Side-chain swaps in a nanobody against an MTTase N-terminal domain

The target is the MTTase N-terminal domain of tRNA-2-methylthio-N(6)-dimethylallyladenosine synthase from Thermoanaerobacter pseudethanolicus.

Target sequence: LYYHIETYGCQMNVHDSEKLAGMLEKMGYKYTENLEQADVLLFNTCAVREHAEIRVLGRVSQMKELKARNPNLIIGVSGCMMQEKNVVEAIKEKYSYIDIVFGTHNIYKFPQLLWEALN

Starting nanobody, numbered sequentially rather than by an antibody scheme: EVQLVESGGGLVQPGRSLTLSCAASGFIVEDNLMGWYRQAPGKQRELVAAIFDFLIRYADSVKGRFTISRDNAKNSIYLQMNSLRPEDTALYYCAREIVYFDDDVETYWGQGTQVTVSS

Predicted structure:
């Protein structure tokens, strides 16, 4: 099983991505640079650069086709914009292929969220 | 063929308002990441506002004064600029950004419309 994490923004966000990578590796996933090989794909954003957030949504909107080719792919989006209630609700409603949405304060919940998405 | 045509620029006094328009052809504005950028003489081109799907983001320097909007029936985006300041003087560009599967970004630019804020 493979994972890939796209990290956008500041140094604190890189640290959060390192924590997520550590959790995934403890769960038996191996890192890959190849998005098409990934079984878990995470997009981790930082609120500091708002243009980066909108580009992340644009990129995530392209991932629907990848999930169609790999129905077992788990797609997650995290970061500061996921703390905005209206954004999270709209993503869940319009982007149903995104399996996991969480804010930076809930990173410790990621293993539970992944388990729930797999089941 | 992709075309972006900006209009609505002009000379205005500080504190006044302008509305910029961008008419698009060759693609559907609703399905794309669209933005307004500006470039003052001797400075780098900078983001002013961006819109994709439900998400809207602004540069800090214009928050609360500028509003981006989209009219899907006219295949156009707009920038309402209120409380204009001399530092808003710039050539304003409409942009379409394509975010590819591999996170590469291609940007299409209009020709620009000049906004000059001076007493």

All structures and effects on binding are computed, and none has been checked by experiment.

Asp53Ser, in the nanobody's CDR2, is predicted to bind worse than the starting design. The aspartate forms a salt bridge with target Lys94 and a hydrogen bond with target Tyr95. Serine is shorter and uncharged, so it cannot keep the bridge, although the mutant's modeled placement is too uncertain to show its contacts.

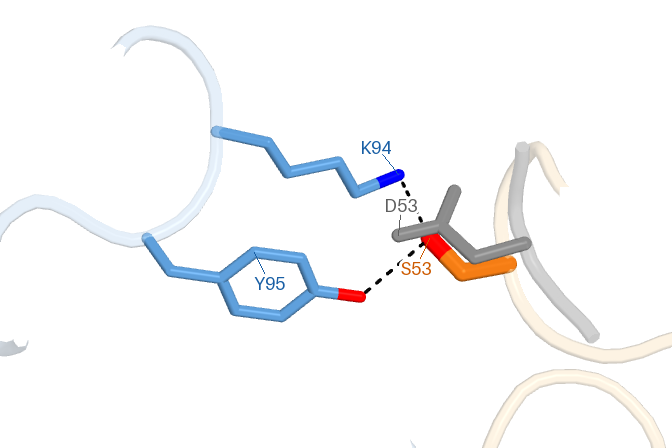
Asp53Ser near target Lys94 and Tyr95, with the old side chain in gray, the new one in orange and target residues in blue. In every panel, a dashed line is a polar contact in that particular model; the text goes by what most predictions agree on, which may be fewer bonds.

Asp102Pro, in CDR3, outperforms the starting design in silico and becomes the running best. The aspartate only grazes target Arg59, whereas proline lies against the target strand at Glu6, Thr7 and Tyr8. Nearby, binder Val99 reaches target Tyr8, and binder Tyr100 gains a backbone hydrogen bond to target Arg59. Proline may stiffen the loop while removing a negative charge near the target's glutamate.

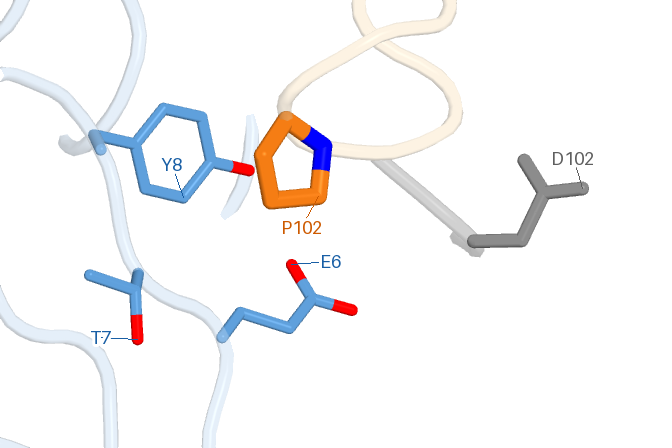
Asp102Pro beside target Glu6, Thr7 and Tyr8, with the old binder laid onto the new pose.

With Phe52Leu, in CDR2, predicted binding is reduced. The aromatic ring spans Ile54, Leu57, Gly58 and Ser61 on a target helix, while leucine reaches only Ile54 and Leu57. Glycine leaves an open patch on a helix surface, which a broad ring probably covers better.

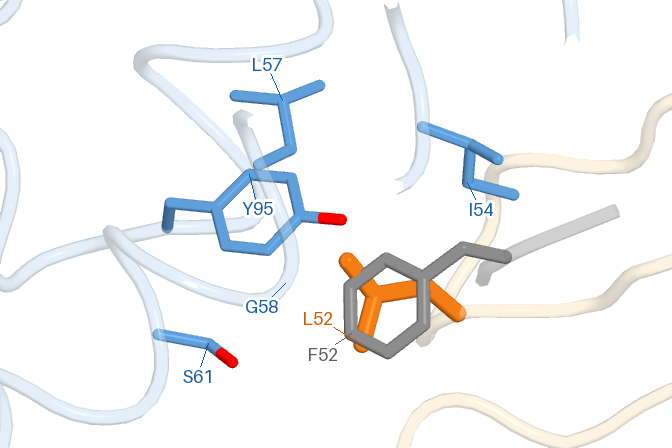
Phe52Leu with target Ile54, Leu57, Gly58 and Ser61.

Leu33Ile, in CDR1, is predicted to bind better and is carried forward. Isoleucine keeps the contacts with target Ile54 and Arg55 and adds Gly58, while binder residues 54, 55 and 57 also gain packing. The two side chains are isomers, so the benefit likely comes from shape, with isoleucine branching closer to the backbone.

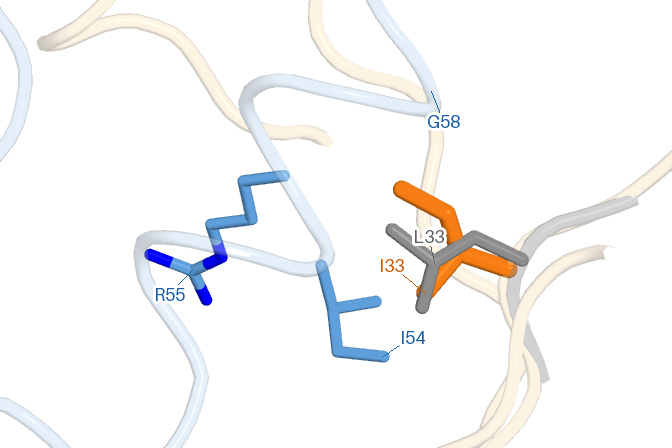
Leu33Ile with target Ile54, Arg55 and Gly58.

The CDR2 mutant Phe52Leu/Tyr58Asn underperforms the running best in silico by a wide margin. Leucine again leaves target Gly58 and Ser61 uncovered, and binder Phe54 loses target Leu57 and Val87. The tyrosine only brushes target Glu50, and asparagine makes no lasting contact. The larger drop could reflect the second swap, but that swap is not tested alone and the background now includes Ile33.

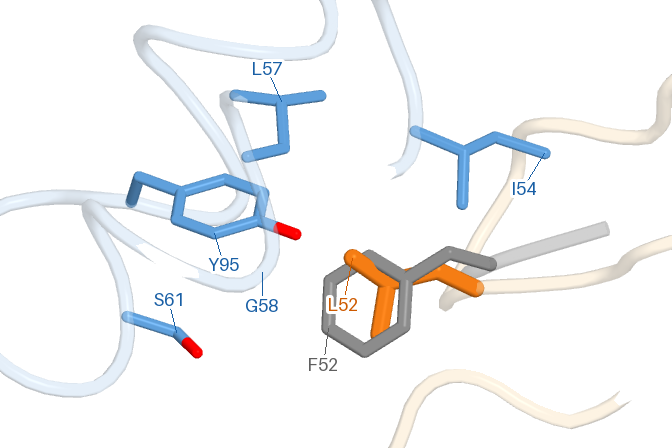
The Phe52Leu swap of the double mutant, with target Ile54, Leu57, Gly58 and Ser61.

Predicted binding is greatly reduced by Asp53Phe, and the mutant cannot be placed reliably on the target. Phenylalanine can supply neither the salt bridge to target Lys94 nor the hydrogen bond to target Tyr95, and its bulk may be an added burden.

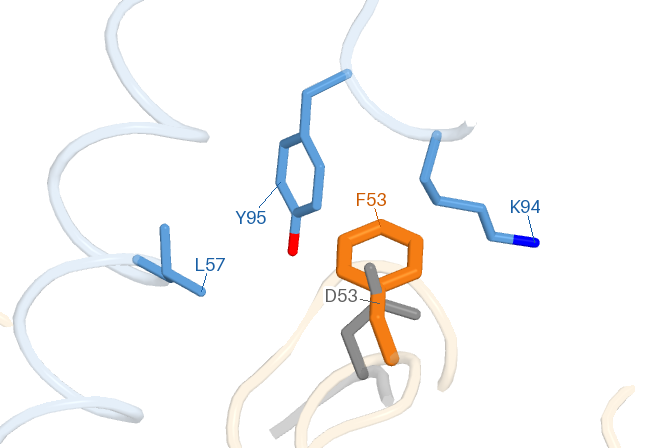
Asp53Phe near target Leu57, Lys94 and Tyr95.

Pro102Met is predicted to bind worse. Methionine retains target Glu6 but gives up Thr7 and Tyr8. Since it is as uncharged as proline, the position appears to reward the compact, rigid ring beyond any benefit of removing the original acid.

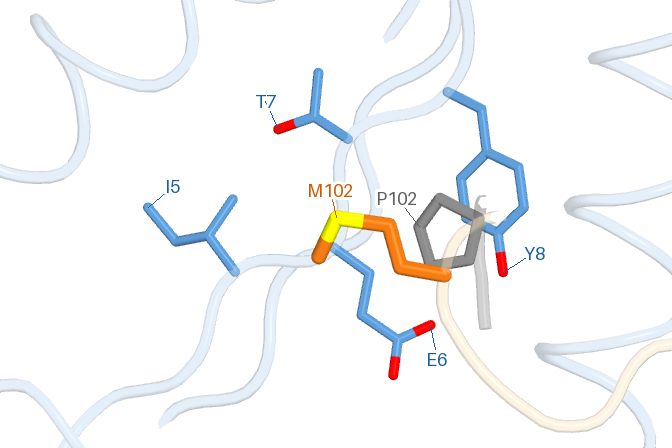
Pro102Met beside target Ile5, Glu6, Thr7 and Tyr8.

Ile56Phe, in CDR2, leaves predicted binding essentially unchanged. Both side chains make only marginal contact with target Ile54, which suggests that the position contributes little to recognition. The running best keeps its isoleucine.

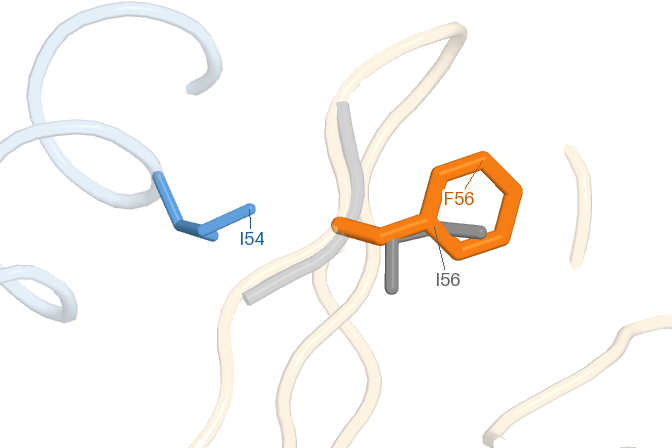
Ile56Phe near target Ile54.

Ile51Val/Val105Asp underperforms in silico. Position 51, in CDR2, stays at the fringe of target Ile54. In CDR3, aspartate trades valine's packing against target Arg55 for salt bridges to Arg55 and Arg59. However, binder Tyr100 loses its backbone hydrogen bond to target Arg59, and binder Pro102 loses target Glu6. The new charge pairs may come at the expense of loop fit, though neither swap is isolated.

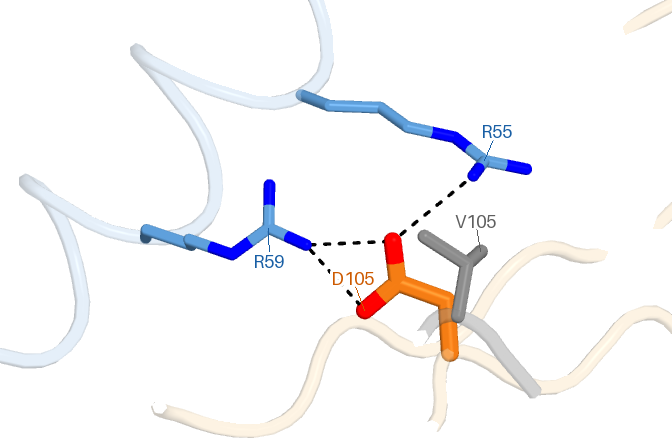
Val105Asp with target Arg55 and Arg59.

Phe52Val reduces predicted binding. Like leucine, valine touches target Ile54 and Leu57 but falls short of Gly58 and Ser61, and binder Phe54 loses target Val87. Hydrophobic character without the ring's reach seems insufficient here.

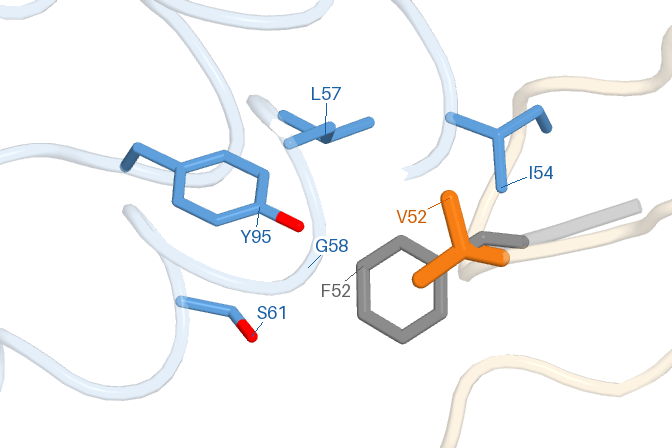
Phe52Val with target Ile54, Leu57, Gly58 and Ser61.

The Asp53Ala mutant is predicted to bind worse. Its methyl group merely skims target Leu57 and Tyr95, and the polar bonds to target Lys94 and Tyr95 are gone. Small, polar and aromatic replacements all fall behind aspartate, which points to the carboxylate as the useful feature.

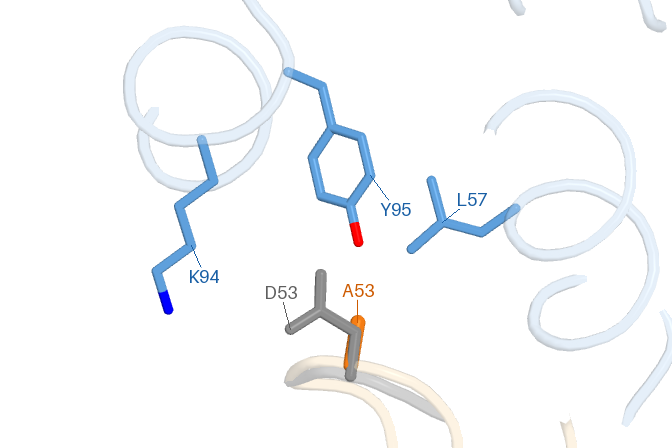
Asp53Ala near target Leu57, Lys94 and Tyr95.

Glu97Phe, in CDR3, underperforms severely in silico. Glutamate forms a hydrogen bond with target His51 and a salt bridge with target Arg55, neither of which a phenyl ring can reproduce. Their loss is a plausible cause, but the mutant yields no dependable model of the complex.

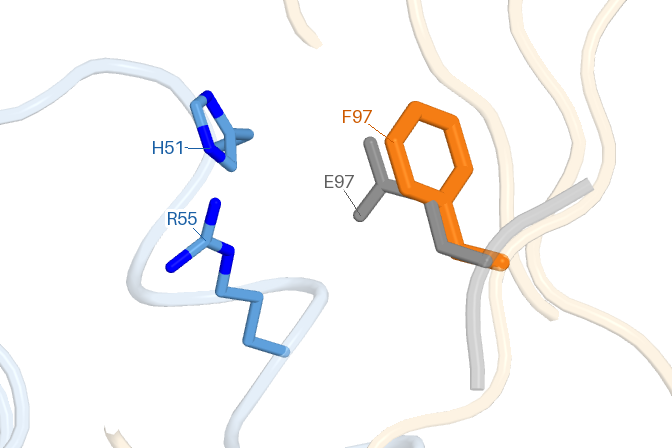
Glu97Phe near target His51 and Arg55.

For Leu55His/Phe101Ile, predicted binding is sharply reduced. Leu55, in CDR2, rests against target Glu53, Ile54 and Leu57, whereas Phe101, in CDR3, has only glancing contact with target Glu6, Tyr8 and Arg59. A polar ring at the well-packed position is the likelier problem, but the swaps come together and the mutant's orientation is uncertain.

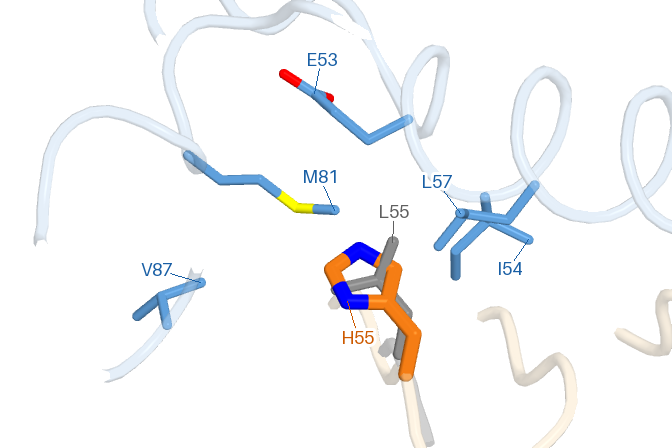
Leu55His among target Glu53, Ile54, Leu57, Met81 and Val87.

Val105Leu underperforms the running best in silico. Both side chains lie against target Arg55, so the contacts do not explain the difference.

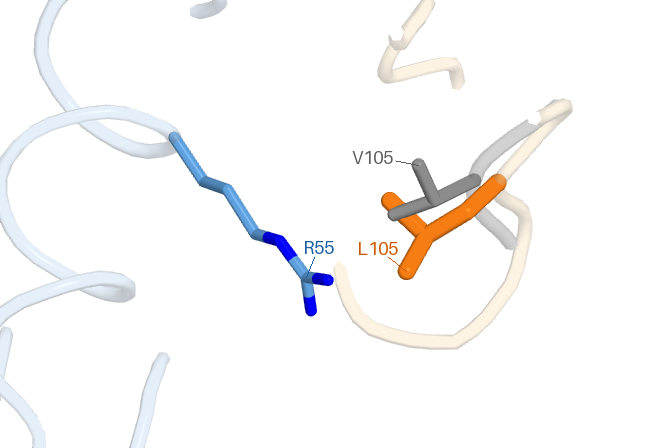
Val105Leu beside target Arg55.

Phe54Asn, in CDR2, is predicted to bind far worse. The phenylalanine sits in a hydrophobic patch formed by target Leu57, Val87, Ala90 and Ile91. Asparagine abandons that patch and only grazes target Lys94, presumably because a small polar amide cannot bury the same surface.

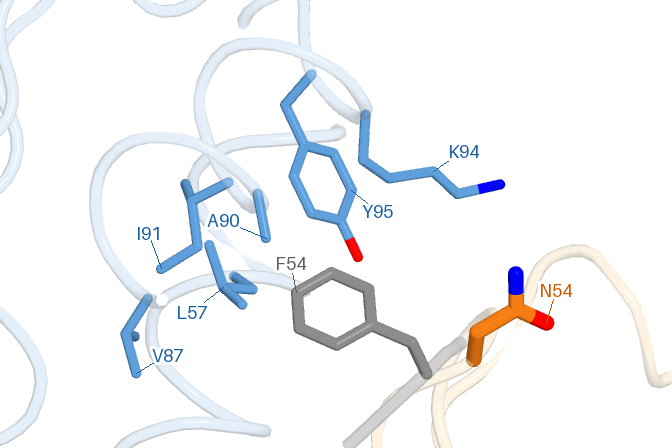
Phe54Asn with target Leu57, Val87, Ala90, Ile91 and Lys94.

Leu55Ile/Val99Leu greatly reduces predicted binding. In the running best, Leu55 fits against the target helix, and Val99, in CDR3, contacts target Tyr8, Arg55 and Arg59 and makes a backbone hydrogen bond to target Gln62. Both swaps preserve hydrophobicity, so shape probably matters at one or both sites. The mutant has no trustworthy modeled arrangement to indicate which.

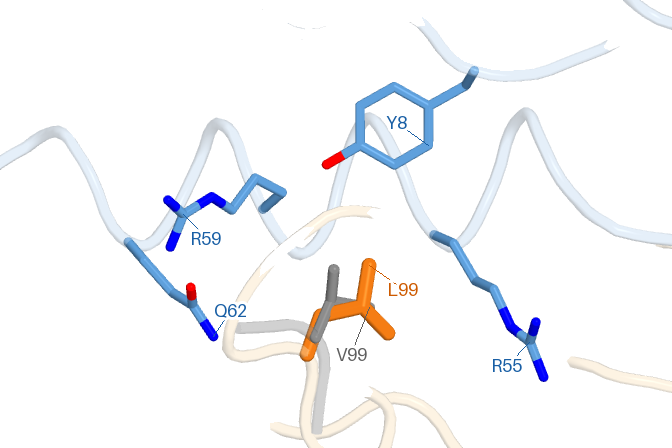
Val99Leu among target Tyr8, Arg55, Arg59 and Gln62.

Leu55Tyr underperforms heavily in silico. Tyrosine keeps leucine's contacts with target Glu53, Ile54 and Leu57 and even adds a hydrogen bond to Glu53. Around it, however, binder Ala50 and Arg57 lose target Ile54, and binder Phe54 loses target Val87. The larger ring may keep its neighbors from seating properly.

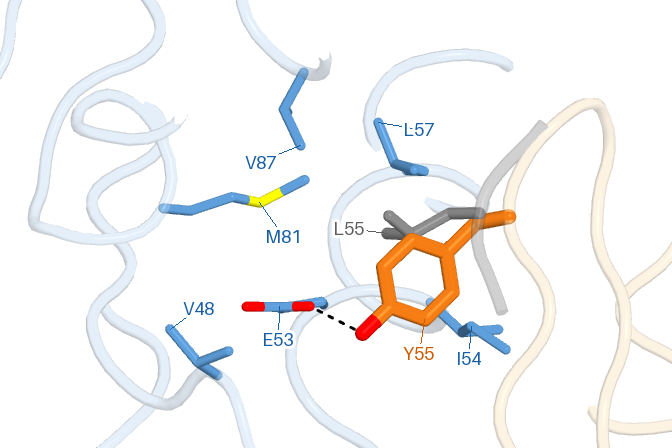
Leu55Tyr among target Glu53, Ile54, Leu57, Met81 and Val87.

With Arg57Tyr/Phe101Gly, predicted binding is improved, and both swaps enter the running best. In CDR2, arginine's salt bridges to target Glu53 and Glu84 and its contact with target Ile54 give way to tyrosine packing against target loop residues Glu50 and His51. Position 101 remains only loosely in touch with the target. The tyrosine may suit that loop, or glycine may ease the backbone beside binder Pro102, but the credit cannot be divided.

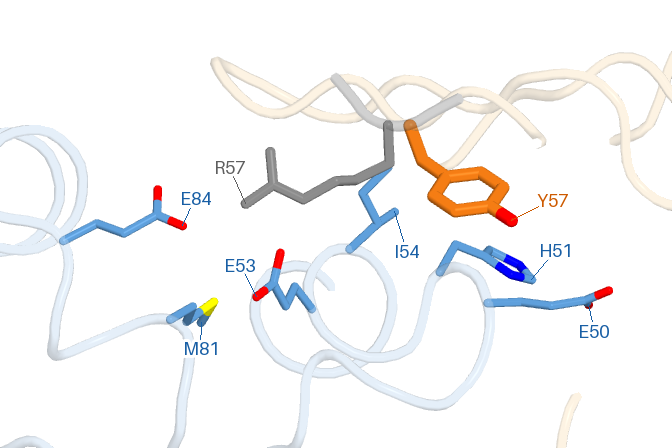
Arg57Tyr with target Glu50, His51, Glu53, Ile54 and Glu84.

Phe52Asn is predicted to bind much worse than this new running best. Asparagine touches target Ile54 and hydrogen-bonds to its backbone, but relinquishes target Leu57, Gly58 and Ser61, while binder Ile33 loses target Ile54. The polar bond apparently cannot make up for the ring's coverage of the helix.

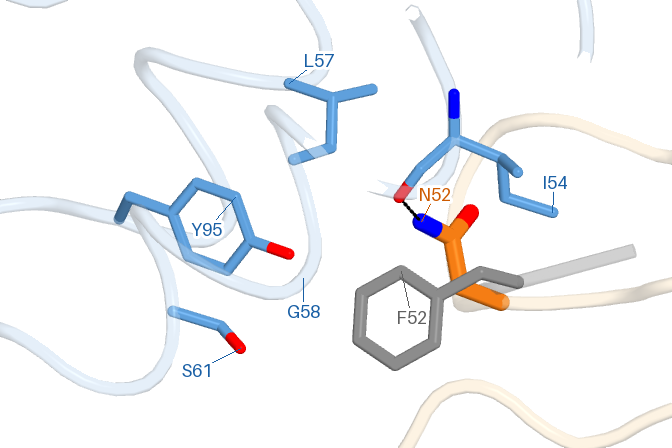
Phe52Asn with target Ile54, Leu57, Gly58 and Ser61.

The best design overall is Leu33Ile/Arg57Tyr/Phe101Gly/Asp102Pro. It far outperforms the starting nanobody in silico, and its interface is modeled with moderate confidence.

Final sequence: EVQLVESGGGLVQPGRSLTLSCAASGFIVEDNIMGWYRQAPGKQRELVAAIFDFLIYYADSVKGRFTISRDNAKNSIYLQMNSLRPEDTALYYCAREIVYGPDDVETYWGQGTQVTVSS

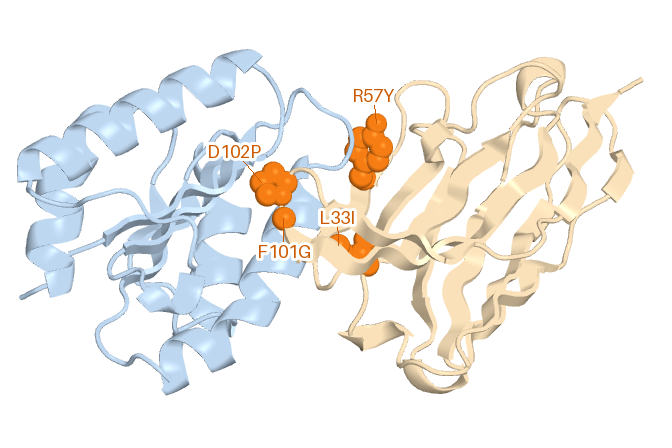
The final complex, with the target in pale blue, the binder in pale orange and the side chains that differ from the start as orange spheres.

The predictions favor a binder that covers the target helix from Glu53 to Gln62 with closely fitted nonpolar side chains. On the binder, these are isoleucine at 33, a phenylalanine at 52 that reaches across target Gly58, and leucine at 55. Binder Phe54 extends this surface to target Ala90 and Ile91. Acidic side chains are favored at binder 53, facing target Lys94 and Tyr95, and at binder 97, facing target His51 and Arg55. In CDR3, proline at 102 suits the target strand and valine at 105 suits target Arg55. Support for binder Val99, and for Tyr57 together with Gly101, comes from double mutants and is less specific.

The predictions disfavor shrinking the rings at binder 52 and 54, removing the acids at 53 and 97, replacing the proline at 102, and adding bulk at 55 or 105. A new hydrogen bond or salt bridge is no assurance of better predicted binding when the surrounding packing is lost.